User: The target is a bacterial MmcQ/YjbR family DNA-binding protein.

Target sequence: MTPAAFRKLALSHHETEERQHMNHPDFRVAGKIFATLGYPDKTRGMVKLSPEDQHYFSKDYPDIFIPVKGAWGRRGATSVQLKAAKKEVLAKAIAAAWRNVAPRRLVQPKNST

Starting nanobody, numbered sequentially: QVQLQESGGGLVQPGGSLRLSCAASGFTFELYTIGWFRQAPGKEREFVAASDGDDVYANYADSVKGRFTISTDNAKNTVYLQMNSLNSGDTAVYYCAASDEFYLGLEEESDYDYWGQGTQVTVSS

Predicted structure:
Amino acid sequence: MTPAAFRKLALSHHETEERQHMNHPDFRVAGKIFATLGYPDKTRGMVKLSPEDQHYFSKDYPDIFIPVKGAWGRRGATSVQLKAAKKEVLAKAIAAAWRNVAPRRLVQPKNST
Amino acid sequence: QVQLQESGGGLVQPGGSLRLSCAASGFTFELYTIGWFRQAPGKEREFVAASDGDDVYANYADSVKGRFTISTDNAKNTVYLQMNSLNSGDTAVYYCAASDEFYLGLEEESDYDYWGQGTQVTVSS
């Protein structure tokens, strides 16, 4: 997948805003980052997953999803190897990151109560 | 409570070097993005550099690339800014800042929640 494809998937989510179109775009919902592009270089993105989802994606797709080193990785920050990522898998990871960061009002549809 | 204290500022000749320190209390740098900003007289505060607290990743403003280097000492809970080849354009008050967002593209003042008091760097001929 390309950076442009990652960007399109990230921006498809409700109330998602992109900040900084330069070398280090970030994607935010309600002011909080759930995904980024271009760091440490153009070959990578990052998704902020829950620890549970991080474990699932990094275990099942270890060539695509690699926990960021250190405390950031322990809190769910996960590097994405864009070239290795296929659309379906990347879309699932970005959606999981968006759900992890989004306010409850966006994740829990009003149809329940 | 998160607190940041810069030190190591001073007067230096053009072409000289200086190392700034940012000591943290109330948190560990590993859980934050650490940024350096500077403000020259009559100018807005501008981004200088950012790093993770584990000294793995760094991002630099174009004006300081190749001259400035971030490093960390986790045993001392301290981040350093090594400044080499200083010129008059580097004269400013330098601020250490911290954010709980995980991204080195945090280049805006509004991205950072915690700020030090600042340390003066003066480059004079």
């Amino acid at each position: 997948m390309t950076p442009a494809a990652f960007r399109k998937l990230a921006l498809s989510h409700h109330e998602t805003e992109e900040r900084q179109h330069m070398n280090h775009p970030d994607f935010r919902v309600a002011g909080k980052i759930f995904a980024t592009l271009g760091y440490p270089d153009k070959t990578r993105g990052m998704v902020k997953l829950s620890p549970e989802d991080q474990h699932y994606f990094s275990k099942d797709y270890p060539d695509i999803f690699i926990p960021v080193k250190g405390a950031w990785g322990r809190r769910g920050a996960t590097s994405v190897q864009l070239k290795a990522a296929k659309k379906e898998v990347l879309a699932k990871a970005i959606a999981a990151a968006w759900r992890n960061v989004a306010p409850r009002r966006l994740v829990q549809p009003k149809n329940s109560t | 409570q998160v607190q940041l204290q810069e030190s190591g500022g001073g007067l230096v000749q053009p072409g000289g070097s200086l190392r700034l320190s940012c000591a943290a209390s109330g948190f560990t740098f590993e859980l934050y993005t650490i940024g350096w900003f500077r403000q020259a007289p009559g100018k807005e505060r501008e981004f200088v550099a950012a790093s993770d607290g584990d000294d793995v990743y760094a991002n630099y403003a174009d004006s300081v690339k190749g001259r400035f280097t971030i490093s960390t000492d986790n045993a001392k809970n301290t981040v350093y800014l090594q400044m080499n080849s200083l010129n008059s354009g580097d004269t400013a008050v330098y601020y250490c800042a911290a954010s709980d967002e995980f991204y080195l593209g945090l280049e805006e003042e509004s991205d950072y929640d915690y700020w030090g008091q600042g340390t003066q760097v003066t480059v004079s001929s």

Expert: All structures and binding effects here are computed from models rather than measured.

User: The first design changes the binder's Asn59 to Lys and Tyr103 to Pro. Asn59 grazes the target's His24 and Tyr39. Tyr103, in CDR3, lies against the target's Asp26, Ile33 and Thr36 and hydrogen-bonds to the backbones of His24 and Leu37. What happens?

Expert: The pair underperforms in silico, with no reliable placement on the target. Losing the tyrosine's ring and hydroxyl is a plausible cause, but the two effects cannot be separated.

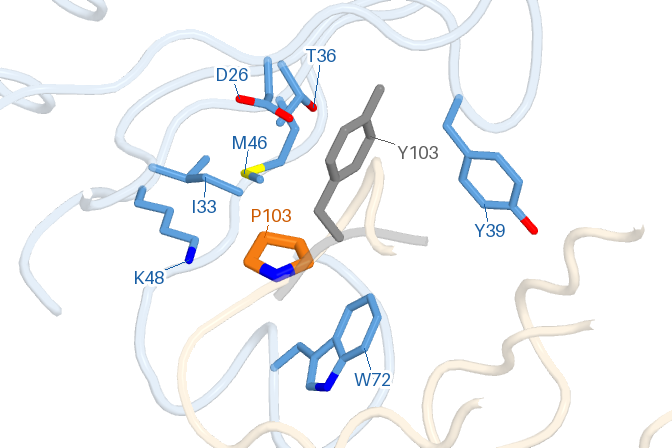
Tyr103 to Pro, overlaid on the earlier pose near Asp26, Ile33 and Thr36, with the old side chain gray, the new orange and target residues blue. Only one of the repeated predictions is pictured each time, with dashes for its possible hydrogen bonds; the text follows the consensus of the predictions, so the two can differ.

User: What about Tyr103 to Leu alone, at that same patch?

Expert: Predicted binding is reduced, and the pose is again uncertain. Leucine is hydrophobic but shorter and has no hydroxyl, so hydrophobicity alone seems insufficient.

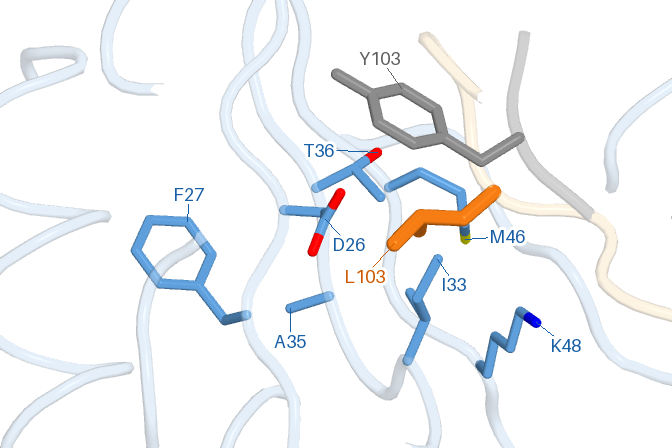
Tyr103 to Leu, overlaid on the earlier pose near the target's Asp26, Ile33 and Thr36.

User: Next come Glu101 to Asn and Gly105 to Phe, in CDR3. Glu101 forms salt bridges with the target's Lys32 and Lys48 and touches Ile33; Gly105 only brushes His24.

Expert: Together they are predicted to improve binding, giving the best design so far. Asn101 trades the salt bridges for hydrogen bonds to the target's backbone at Gly31 and Ile33, while Phe105 settles against His24 and Tyr39. Either the amide's fit or the added aromatic surface could be responsible.

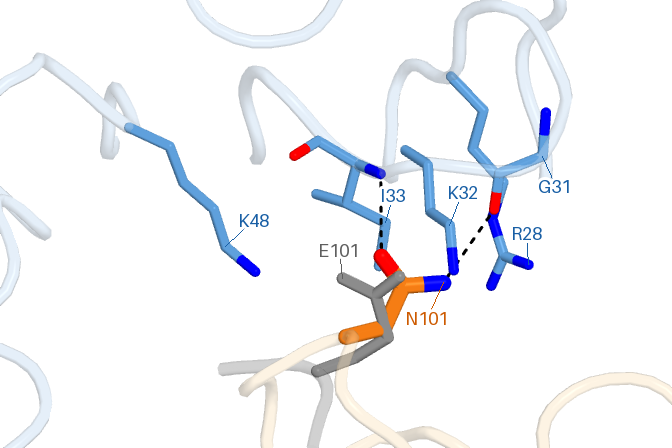
Glu101 to Asn, with the target's Gly31, Lys32, Ile33 and Lys48.

User: Building on that, Tyr57 to Asn? This CDR2 tyrosine rests on the target's Tyr39, Lys69 and Trp72 and hydrogen-bonds to the Lys69 backbone.

Expert: That is expected to hurt. Asn57 makes just a hydrogen bond to Tyr39, and is probably too small to span all three residues.

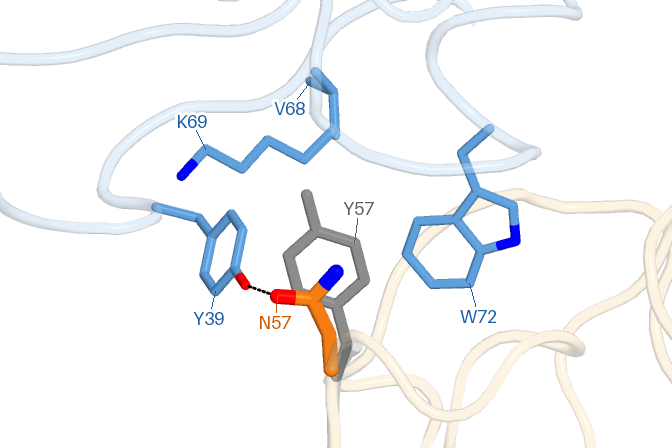
Tyr57 to Asn, with the target's Tyr39, Lys69 and Trp72.

User: In CDR1, Leu31 leans on the target's Arg75. How does Leu31 to Gln fare?

Expert: Predicted binding is essentially unchanged, so leucine stays. Glutamine leans on Arg75 too, suggesting that this contact need not be hydrophobic.

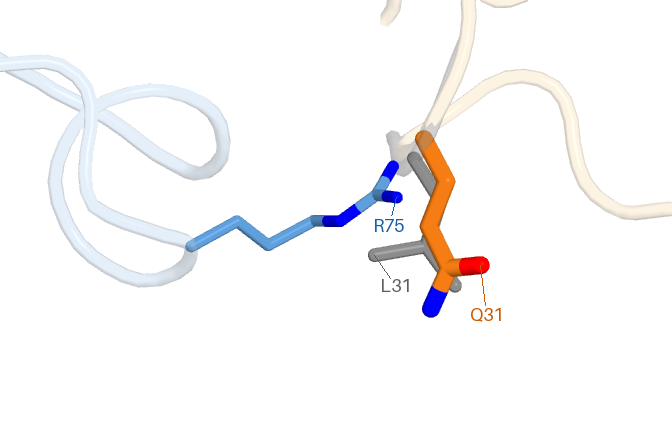
Leu31 to Gln, beside the target's Arg75.

User: And Asp52 to Thr, where CDR2 meets the target's Trp72?

Expert: It is computed to be unfavorable. Threonine still touches Trp72, so the contacts leave the loss unexplained.

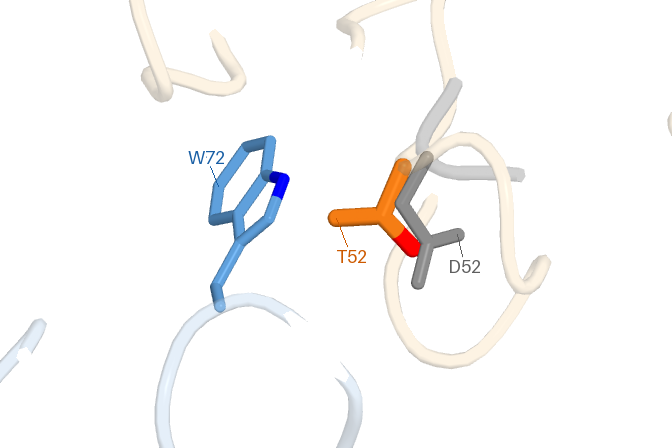
Asp52 to Thr, beside the target's Trp72.

User: Nearby, Asp54 hydrogen-bonds to the backbone of the target's Ala71. What does Asp54 to Ser do?

Expert: The design underperforms in silico, although serine keeps that bond. Aspartate's negative charge may suit the surroundings, which include the target's Arg74.

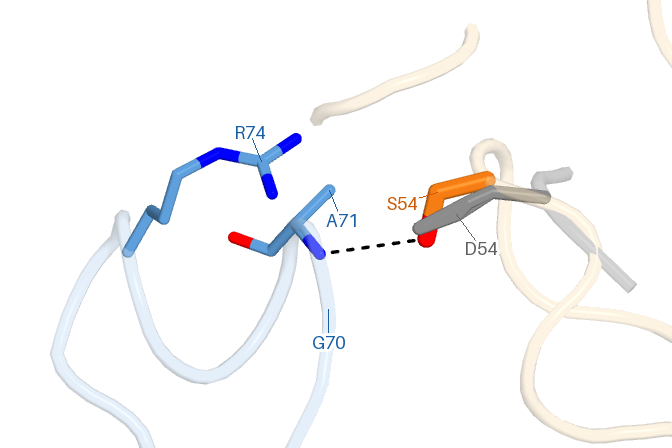
Asp54 to Ser, with the target's Gly70, Ala71 and Arg74.

User: How about Ser51 to Val? This CDR2 serine hardly reaches the target's Trp72.

Expert: Valine is predicted to impair binding. It makes no lasting target contact, and the binder's Leu104 loses touch with the target's Tyr39. The branched side chain may act indirectly by shifting the loops.

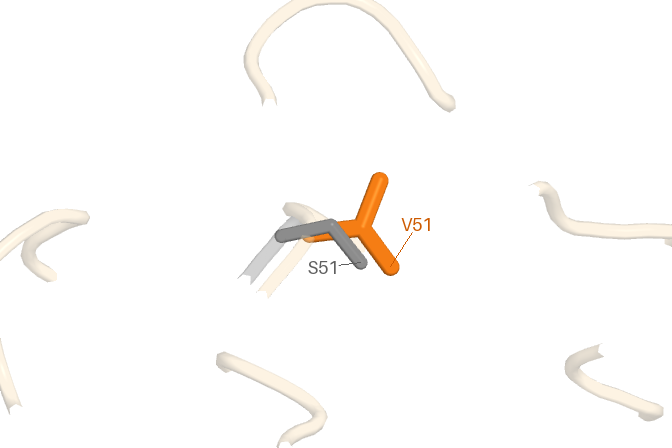
Ser51 to Val, with no target residue close enough to draw.

User: Asn101 bonds to the target's backbone at Gly31 and Ile33. What if it is lengthened, Asn101 to Gln?

Expert: Predicted binding drops. Glutamine keeps the Ile33 bond and touches Lys32 but loses the Gly31 bond, so the shorter amide seems better matched to this backbone.

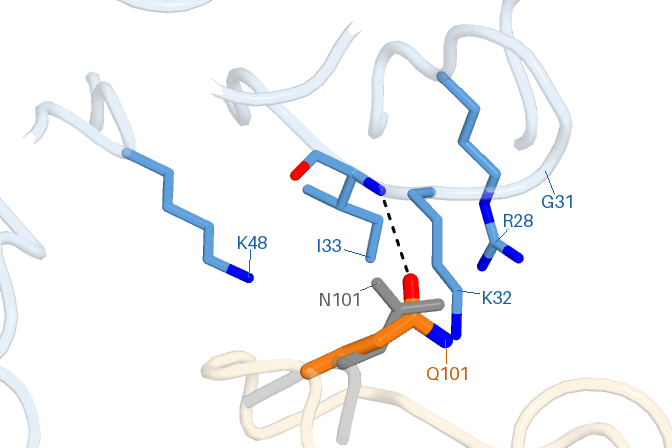
Asn101 to Gln, with the target's Gly31, Lys32 and Ile33.

User: Now Tyr103 to Pro by itself, in the best design so far, where the ring covers the target's Asp26, Ile33 and Thr36?

Expert: This is computed to be unfavorable. Proline leaves that patch and touches Trp72 instead. As with leucine, a smaller residue apparently cannot replace the ring, and proline may also reshape CDR3.

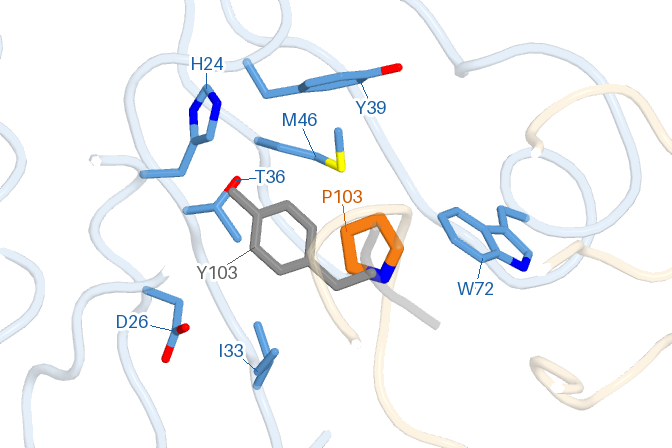
Tyr103 to Pro, with the target's Asp26, Ile33, Thr36 and Trp72.

User: What about Asp54 to Leu with Val56 to Trp? Asp54 bonds to the target's Ala71 backbone, and Val56 sits against Lys69.

Expert: Predicted binding is greatly reduced, and no dependable pose emerges. Leucine's side chain cannot hydrogen-bond, and tryptophan may crowd this target loop, though neither can be singled out.

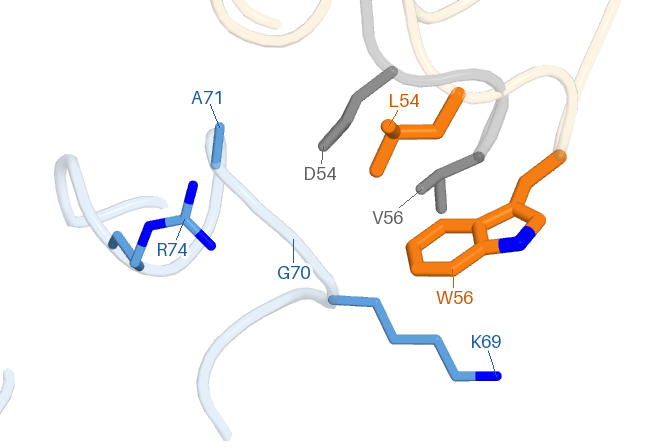
Asp54 to Leu and Val56 to Trp, with the target's Lys69, Gly70, Ala71 and Arg74.

User: In CDR3, take Leu106 to Ser with Asp111 to Asn. Leu106 skims the target's Arg28 and Ile33, while Asp111 forms salt bridges with Arg19 and Arg28.

Expert: The combination is expected to hurt. Asn111 has only a hydrogen bond to Arg28, and Ser106 grazes His21. The binder's Tyr103 and Phe105 also lose contact with the target's Asp26 and His24, respectively. Lost charge pairing or a shifted loop could account for it.

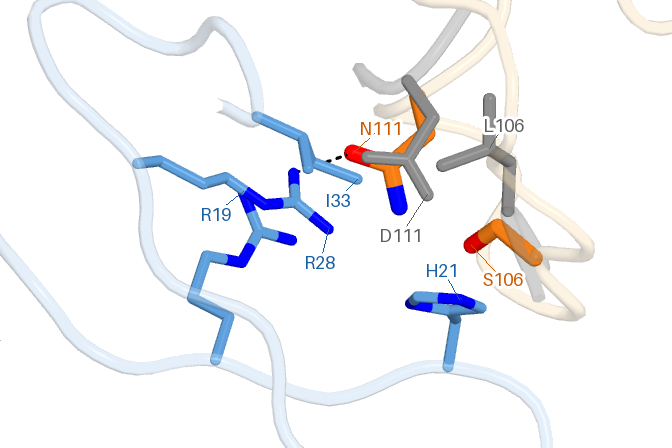
Leu106 to Ser and Asp111 to Asn, with the target's Arg19, His21, Arg28 and Ile33.

User: Returning to the ring against the target's Tyr39, Lys69 and Trp72, what of Tyr57 to Met?

Expert: Methionine underperforms in silico. It reaches Tyr39 and Trp72 but, like asparagine, loses Lys69 and its backbone bond. The site seems to favor both tyrosine's ring and its hydrogen bonding.

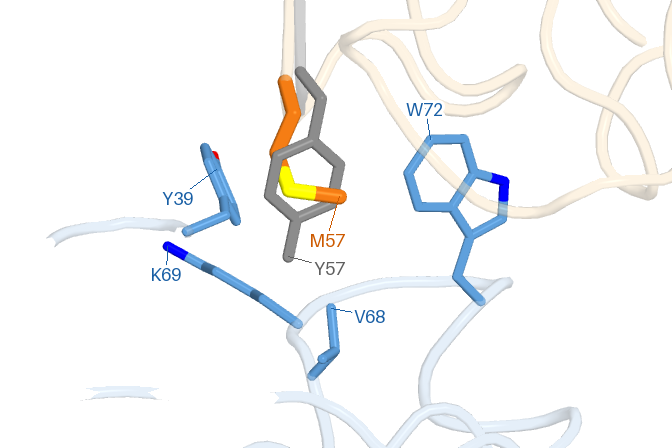
Tyr57 to Met, with the target's Tyr39, Lys69 and Trp72.

User: Phe105 lies against the target's His24 and Tyr39. Does Phe105 to Tyr matter?

Expert: The prediction is about level, and phenylalanine is retained. Tyrosine meets the same two residues, so its hydroxyl appears to add little.

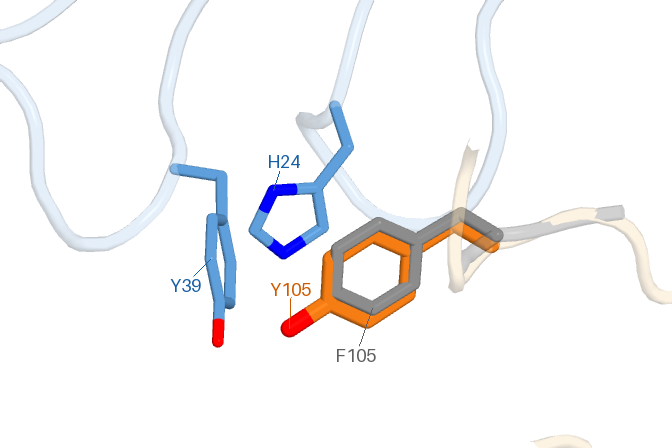
Phe105 to Tyr, with the target's His24 and Tyr39.

User: And Leu106 to Trp, given leucine's faint contact with the target's Arg28 and Ile33?

Expert: It is predicted to impair binding. Tryptophan only brushes His21 and Met22, while the binder's Tyr103 and Phe105 lose the same contacts as in the design with Ser106. Leucine may therefore help position its aromatic neighbors.

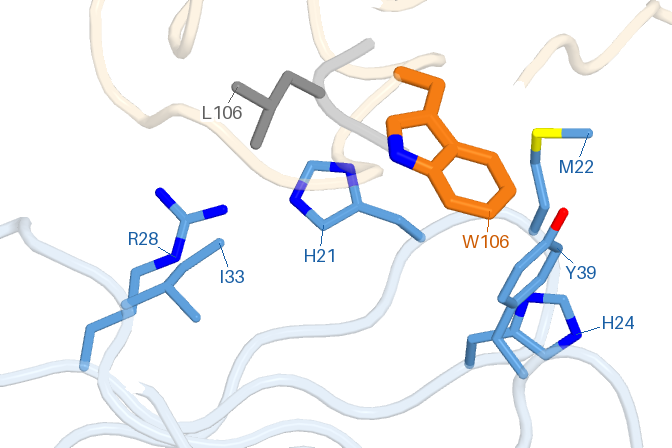
Leu106 to Trp, with the target's His21, Met22, His24, Arg28 and Ile33.

User: What about Leu31 to Asp, where leucine rests on the target's Arg75?

Expert: Predicted binding is improved, and this becomes the best design so far. Asp31 forms a salt bridge with Arg75, and the binder's Tyr32 and Thr33 gain contacts with the target's Trp72. Since neutral glutamine made no real difference, the charge is the likely reason.

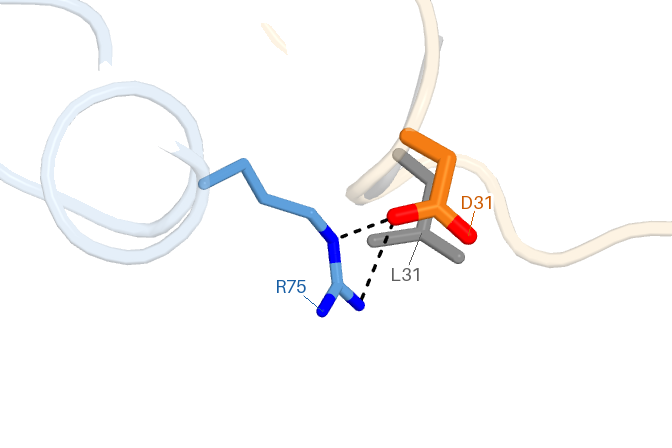
Leu31 to Asp, beside the target's Arg75.

User: With that in place, Leu104 to His? This CDR3 leucine touches the target's Tyr39 and Trp72.

Expert: Histidine outperforms leucine in silico and is kept. It holds on to Tyr39 but not Trp72. Its flat, polar ring may suit the tyrosine, although the contacts alone do not explain the gain.

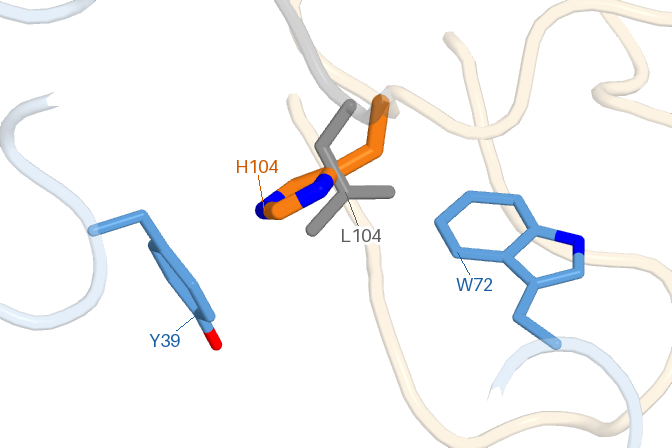
Leu104 to His, with the target's Tyr39 and Trp72.

User: Which design is best overall?

Expert: The one combining Leu31 to Asp, Glu101 to Asn, Leu104 to His and Gly105 to Phe. Its predicted binding is far better than the starting design's, with moderate confidence in the modelled interface.

Final sequence: QVQLQESGGGLVQPGGSLRLSCAASGFTFEDYTIGWFRQAPGKEREFVAASDGDDVYANYADSVKGRFTISTDNAKNTVYLQMNSLNSGDTAVYYCAASDNFYHFLEEESDYDYWGQGTQVTVSS

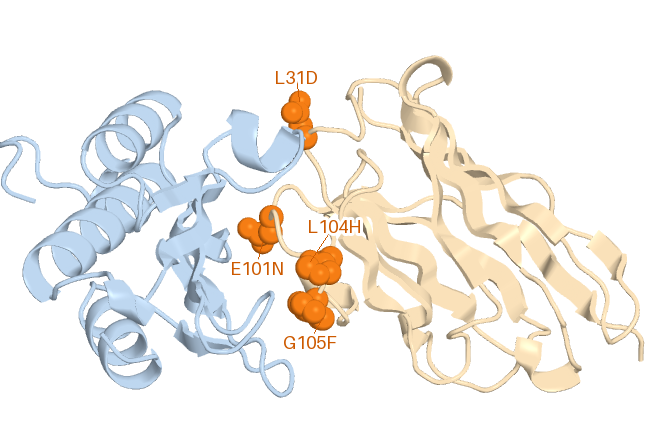
The final complex, with the target pale blue, the binder pale orange and side chains that differ from the start as orange spheres.

User: So what does this target want from a binder?

Expert: The predictions favor rings at the center of the interface. The binder's Tyr103 covers the target's Asp26, Ile33 and Thr36, and its Tyr57 spans Tyr39, Lys69 and Trp72. Phe or Tyr at binder position 105 meets the target's His24 and Tyr39, and His at 104 also meets Tyr39. The binder's Phe102, never varied, lies against Lys48, Trp72 and Arg75.

Around these, the models favor acidic residues facing the target's arginines: Asp31 with Arg75, the unvaried Glu30 with Arg74, and probably Asp111 with Arg19 and Arg28. At binder position 101, a short amide suits the target's backbone at Gly31 and Ile33.

They argue against shrinking either central tyrosine, lengthening Asn101, replacing Asp52 or Asp54, and putting bulky hydrophobic residues at 54 and 56 together. The binder's Ser51 and Leu106 are also best kept, since they may support the loops despite scarcely touching the target.